The target is a cupin from the Terrabacteria group, and the stretch used here may be only one domain of it: MPVNKREDRPLTQMMVGVQRRTMLWGNSMLLAEIHIEPGGEVPLHDHPYEQIGYCIEGTFDFDIGEETHHIEAGGSWVVPSNVPHRAVATSKCFLVEVWSPARDDYKN
The binder is a 64-residue minibinder, and its starting sequence is: VPPPLSPEERERERQERHARYRELELERYARLLAAGKLSEARRRKTEESYAVIADPEFVYTDFI

Structures and outcomes alike are computed: they reflect how good each interface looks to a model, and no experiment stands behind them.

Take the starting design as the first parent sequence, the one each new variant has to beat. On its first helix, R17 forms a salt bridge with the target's D46. In the loop near its end, F63 lies against the target's M15, P43 and H45, while its backbone hydrogen-bonds to R103 and Y106. What happens with R17Q + F63Y? The variant is far inferior by the score, and the parent sequence stays. The model finds no dependable placement for it, so there are no new contacts to read. Glutamine is polar but uncharged, so losing the salt bridge to D46 is a likely part of the problem, though the two swaps are not separated.

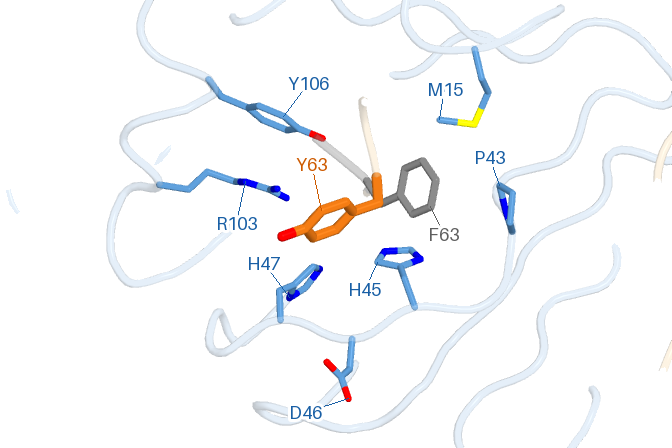
Close-up of F63Y, old side chain gray and new one orange, with the target's M15, P43, H45, D46, H47, R103 and Y106 among the residues in blue. Throughout, dashed lines are the polar contacts of just the one model drawn; the text counts only contacts that most of the models share.

Now consider K45L + D62K. K45, on the second helix, lies along the target's V16, P38 and G39 and pairs with the acid E37. D62, in the end loop, only grazes M14, R103, D105 and Y106. Would a greasy residue at 45 and a reversed charge at 62 help? They are predicted to weaken binding, and by a wide margin, so neither is kept. Again the placement is unreliable. Leucine cannot make the charge pair with E37, which may matter, but the pair of swaps leaves the cause open.

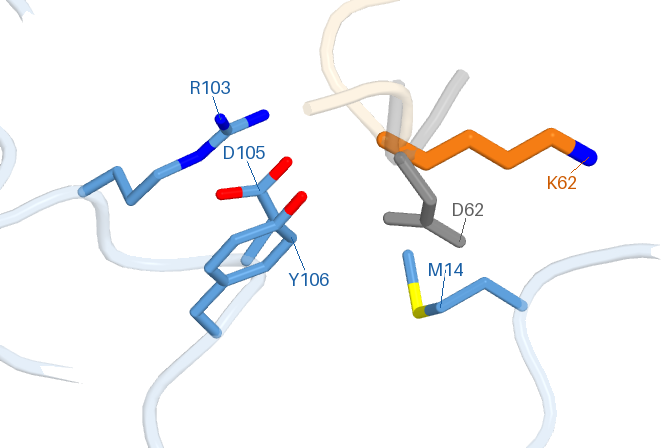
Close-up of D62K with the target's M14, R103, D105 and Y106.

What about A41E + I64F? A41, on the second helix, has no lasting contact with the target. I64, the last residue, sits against the target's I34, V42 and W99, and its backbone hydrogen-bonds to H45, H47, Q51 and H85. This variant is predicted to bind better, and both swaps carry forward into a new parent sequence. F64 still meets I34, V42 and W99 and adds M14, V18 and Y106; its backbone now bonds to H45, H85 and Y106. The new E41 of the binder rests on P38, K45 gains a hydrogen bond to the backbone of P38, and Y60 reaches P43. The larger aromatic ring probably covers more of this mostly nonpolar pocket, but A41E may share the credit.

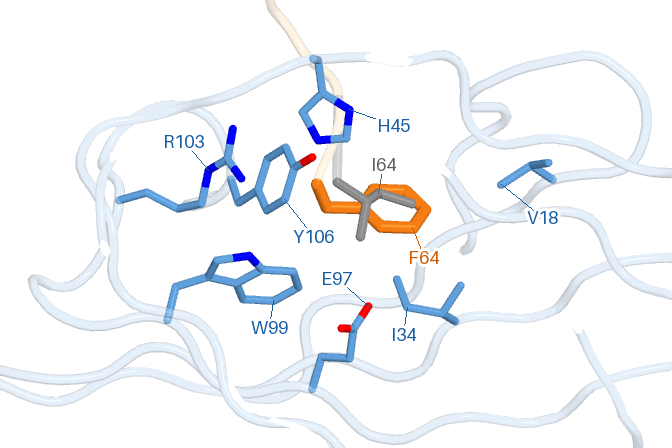
Close-up of I64F with the target's V18, I34, H45, E97, W99, R103 and Y106.

E25 sits on the first helix, where it touches the target's P43 and L44, hydrogen-bonds to the backbone of L44 and forms a salt bridge with R86. How does E25Q fare, with nearly the same shape but no charge? Much worse: the variant is far inferior by the score, and E25 remains. No trustworthy pose comes out of the model. Because this swap is alone, the loss belongs to it, and the likeliest reason is that glutamine cannot supply the negative charge that R86 pairs with.

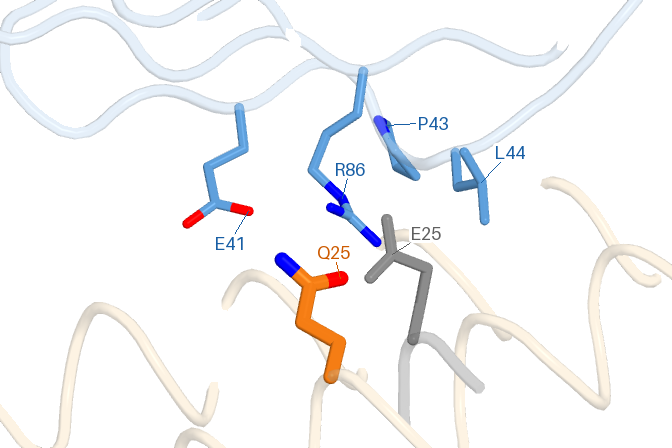
Close-up of E25Q, the variant laid onto the earlier design's pose, with the target's E41, P43, L44 and R86.

One helical turn earlier, Y21 lies across the target's L44, H45, D46 and P84 and hydrogen-bonds to D46. If Y21I keeps the position nonpolar but removes the ring and its hydroxyl, does the interface hold? By prediction it does not. Binding is expected to be far weaker, the pose is not dependable, and the parent sequence is unchanged. Isoleucine can still offer a greasy surface, so the missing hydrogen bond to D46, the missing aromatic ring, or both are the probable cause.

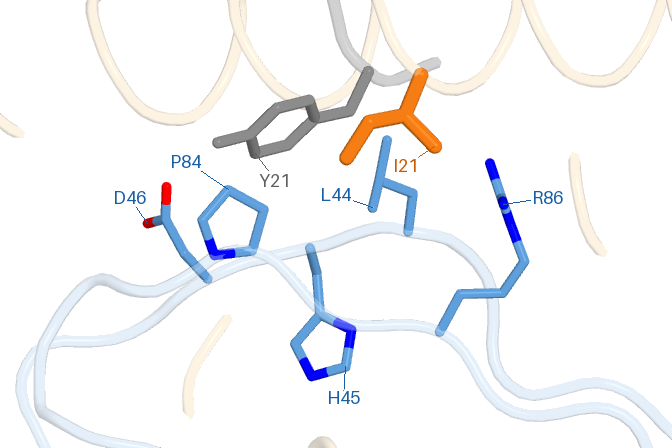
Close-up of Y21I, the variant laid onto the earlier design's pose, with the target's L44, H45, D46, P84 and R86.

Could positive charge do the work instead? Y21R + Y29K puts a basic residue at two helix positions that face acids. Y21 makes the contacts just described; Y29 rests on the target's E41 and hydrogen-bonds to it. The answer is a large drop: the variant is predicted to bind far worse, and both tyrosines stay. With no reliable placement, it is unknown whether either new side chain reaches its acid. Simple charge matching would have favored these swaps, so it evidently is not enough here; perhaps the aromatic surface counts as well.

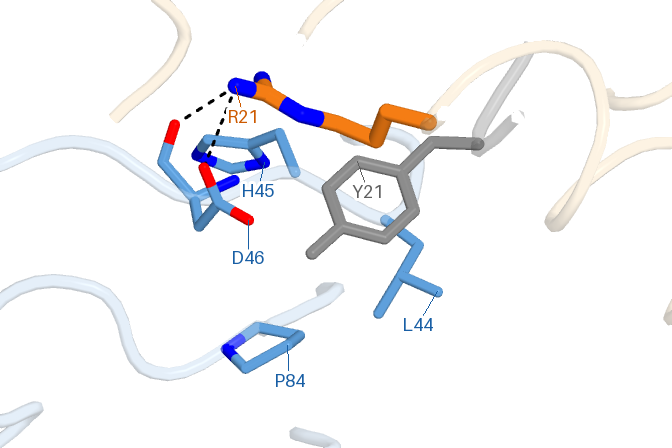
Close-up of Y21R with the target's L44, H45, D46 and P84.

H18, also on the first helix, touches the target's H45 and D46 and hydrogen-bonds to the backbone of D46. F63 now lies against M15, V42, P43 and H45, with its backbone still bonded to R103 and Y106. Does H18F + F63Y improve on that? It is far inferior by the score, so the parent sequence keeps both residues. The model again gives no pose worth reading. Phenylalanine's side chain cannot hydrogen-bond to the backbone of D46 as histidine's does, which is one plausible reason, but F63Y could also contribute.

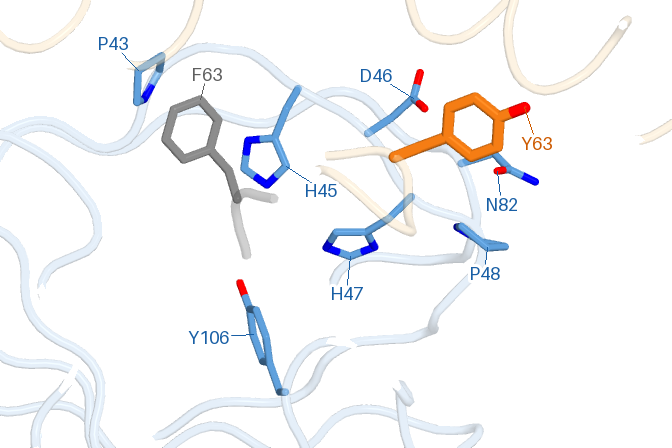
Close-up of F63Y, the variant laid onto the earlier design's pose, with the target's P43, H45, D46, H47, P48, N82 and Y106.

Next comes E25K + F63K. The first swap reverses the charge facing the target's R86; the second puts a charged chain where F63 covers M15, V42, P43 and H45. What should one expect? The prediction is a steep loss, with no settled pose, and neither lysine is kept. A lysine at 25 would set positive charge against positive charge at R86, a likely source of trouble. How much the lysine at 63 adds cannot be told from this pair.

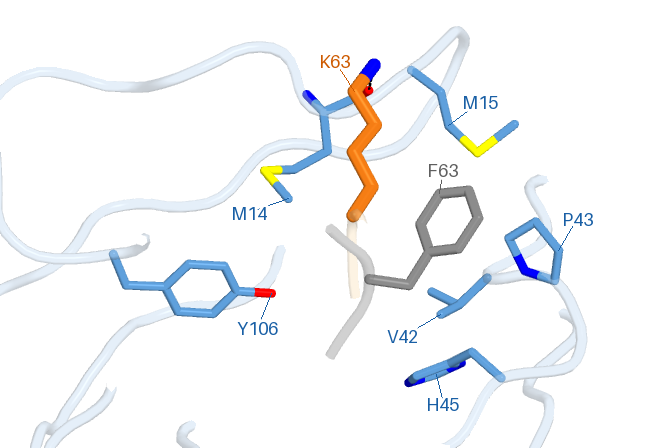
Close-up of F63K with the target's M14, M15, V42, P43, H45 and Y106.

Return to R17 and its salt bridge with the target's D46, this time changed alone. Is R17H, which keeps a nitrogen-bearing side chain, an adequate stand-in? The variant is predicted to bind far worse, and arginine stays. Its placement is too uncertain to show what H17 touches. Histidine is shorter than arginine and mostly uncharged near neutral pH, so it probably makes a poor partner for D46.

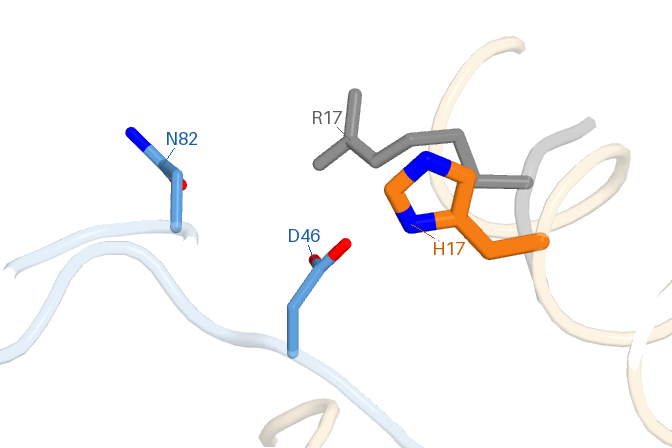
Close-up of R17H, the variant laid onto the earlier design's pose, with the target's D46 and N82.

R28 forms a salt bridge with the target's E41 and also lies against R86, whose charge is the same as its own. In R17L + R28K, position 28 keeps its positive charge while position 17 loses its own. Is that a fair trade? The score says clearly not: the variant falls far behind the parent sequence, which stands. No firm pose emerges. Leucine cannot pair with D46, which is the more obvious suspect, but the lysine at 28 is not cleared.

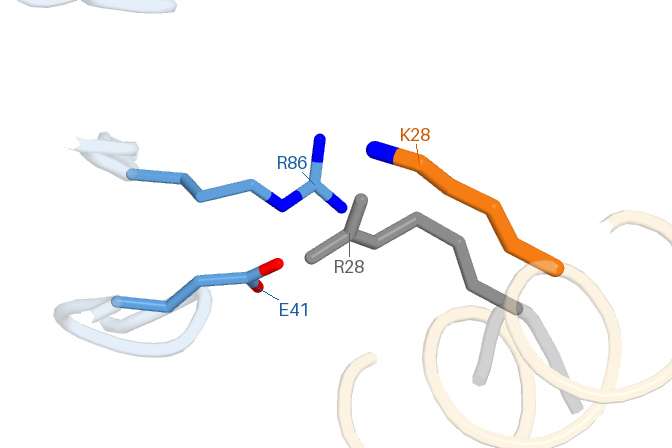
Close-up of R28K, the variant laid onto the earlier design's pose, with the target's E41 and R86.

In the end loop, Y60 touches the target's P43 and hydrogen-bonds to the backbone of L44. D62 sits near the like-charged D105, and its backbone bonds to Y106. What does Y60K + D62E do? Almost nothing to the score: the variant ranks level with the parent sequence, so it is not adopted. K60 has no lasting hold on the target, and E62 still faces D105 but without the bond to Y106. Meanwhile F64 takes up contact with M15, P43 and H45 as F63 lets go of all three. That exchange may be what keeps the balance even.

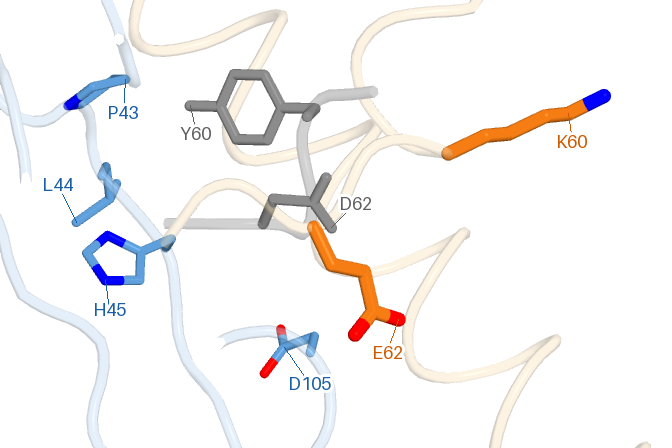
Close-up of Y60K and D62E with the target's P43, L44, H45 and D105.

Y21M + F64N changes two aromatic residues at once. Y21 has its contacts with L44, H45, D46 and P84; F64 sits among the target's M14, V18, I34, V42, W99 and Y106, with backbone bonds to H45, H85 and Y106. Can the interface spare both rings? It is predicted to weaken greatly, and both stay. The model does not commit to a pose. Asparagine is small and polar, a poor match for such a nonpolar pocket, and methionine cannot replace tyrosine's hydrogen bond to D46; either could be responsible.

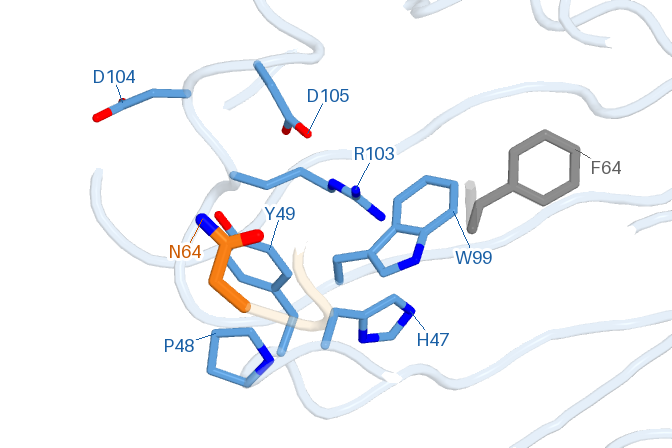
Close-up of F64N, the variant laid onto the earlier design's pose, with the target's H47, P48, Y49, W99, R103, D104 and D105.

V52, on the second helix, rests on the target's M15, close to where F63 meets M15, V42, P43 and H45. Does V52E + F63M suit this patch? The variant is far inferior by the score, and the parent sequence holds. This time there are contacts to read. E52 still meets M15, adds V16 and hydrogen-bonds to V16's backbone. M63 covers the same four residues as F63, but its backbone keeps only the bond to R103. K45 loses its contacts with V16 and E37 and its bond to P38. A charged residue beside M15 looks unfavorable, yet these contacts do not fully account for so large a drop.

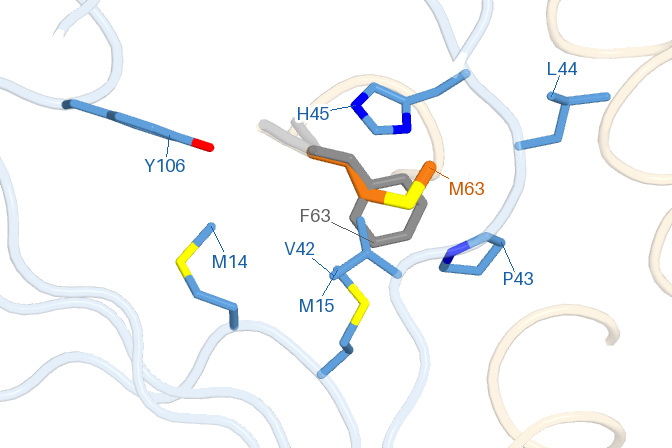
Close-up of F63M with the target's M14, M15, V42, P43, L44, H45 and Y106.

What if F63 is cut back almost to nothing, with F63A as the only swap? All of its side-chain contacts with M15, V42, P43 and H45 are at stake, along with its backbone bonds to R103 and Y106. The variant is superior by the score, and A63 joins the parent sequence. A63 itself merely grazes M14, but F64 now lies against M15, P43 and H45, giving up V18. K45 leaves P38, and D62 no longer crowds D105. The small alanine probably leaves room for F64 to take over the patch F63 used to cover.

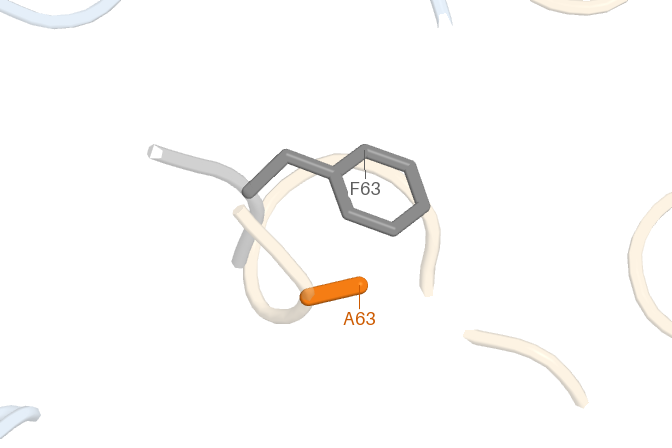
Close-up of F63A, the old binder laid onto the new pose, with no target residue close enough to be drawn.

P4, near the start of the chain, has no lasting contact with the target. K45 lies against V16, E37 and G39, pairs with E37 and hydrogen-bonds to the backbone of P38. Is anything gained from P4N + K45V? Yes, by prediction: binding is expected to strengthen, and both swaps are kept. The contacts do not say why. N4 is as detached as P4 was, V45 only skims V16, P38, G39 and G40, and Y60 loses its touch on L44. The charge pair with E37 therefore seems dispensable, at least in this company.

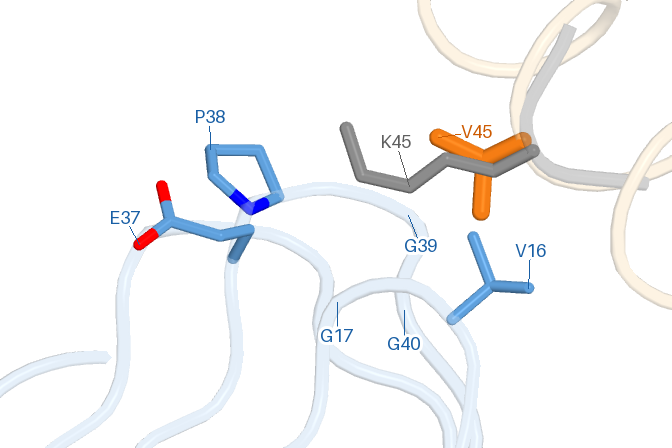
Close-up of K45V with the target's V16, G17, E37, P38, G39 and G40.

Y60 still touches P43 and hydrogen-bonds to the backbone of L44. Would a larger aromatic ring, Y60W, do more? The variant is predicted to bind worse, a plain loss, and tyrosine stays. W60 keeps both of those interactions, and R14 picks up contact with the target's P48, but I53 comes away from P43. The bulkier ring may crowd I53 out.

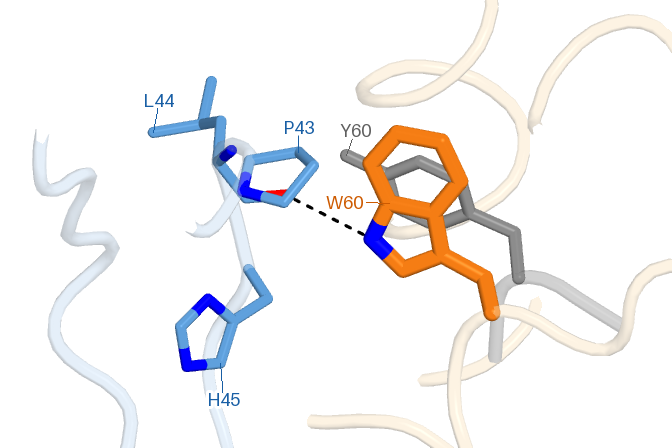
Close-up of Y60W with the target's P43, L44 and H45.

Y29 rests on the target's E41 and hydrogen-bonds to it; its neighbor A30 faces no target residue closely. What follows from Y29I + A30G? The variant is inferior by the score, plainly but not drastically, and is dropped. I29 only skims the target's E41, and E25 loses its bond to the backbone of L44. In return, E25 touches R86, and the binder's own E41 and R42 touch P38. Isoleucine cannot hydrogen-bond to the target's E41, a likely cost. Glycine also tends to loosen helices, so it may share the blame.

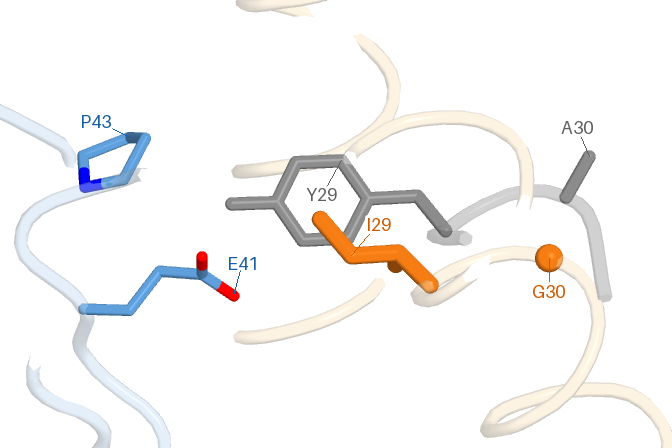
Close-up of Y29I and A30G with the target's E41 and P43.

R14 and L24 both sit at the rim of the first helix's contacts, the former just reaching the target's D46 and the latter L44. Does R14L + L24H matter much, then? By prediction it matters a great deal: the variant binds far worse, and the parent sequence stays. The model offers no reliable pose, and the contacts at stake are too slight to explain the fall.

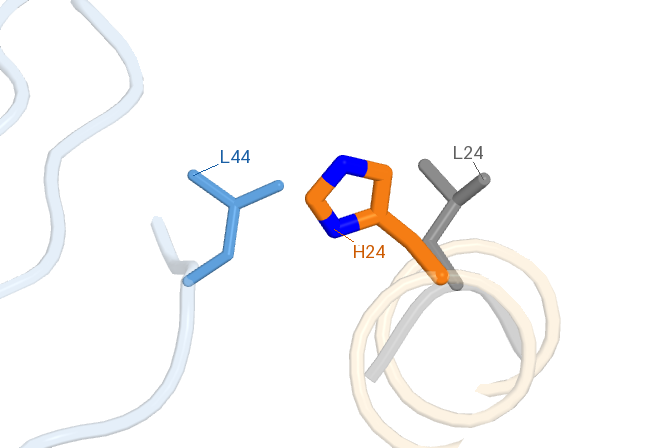
Close-up of L24H with the target's L44.

The overall best design therefore carries P4N, A41E, K45V, F63A and I64F, and is predicted to bind far better than the start: VPPNLSPEERERERQERHARYRELELERYARLLAAGKLSEERRRVTEESYAVIADPEFVYTDAF

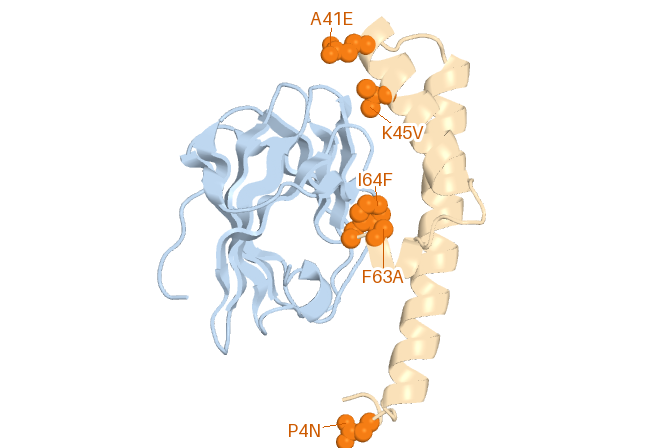
The whole final complex, target pale blue and binder pale orange, with the side chains that differ from the start shown as orange spheres.

So what does this target want from a binder? The predictions favor a first helix with charges matched to the target's own. Position 17 wants arginine facing D46: histidine alone fails there, and glutamine and leucine fail in company. Position 25 wants glutamate facing R86, since even the uncharged look-alike glutamine is costly. Position 21 wants tyrosine, which combines a ring with a hydrogen bond to D46. Y29, R28 and H18 also look worth keeping for their contacts with the target's E41 and with D46, though they were changed only alongside other residues.

At the end of the chain, the predictions favor one well-placed aromatic residue at 64, against M15, V42, P43 and H45, with a small alanine before it at 63. Tyrosine suits position 60 better than tryptophan does, while lysine there comes out even when paired with D62E. Position 45 can give up its charge for valine, although leucine did badly in a different pairing. What to avoid is clearest where a swap was made alone: removing the charge at 17 or 25, or the tyrosine at 21. A polar residue at 64 or an acid at 52 also looks unwise, but those verdicts rest on paired swaps and remain less certain.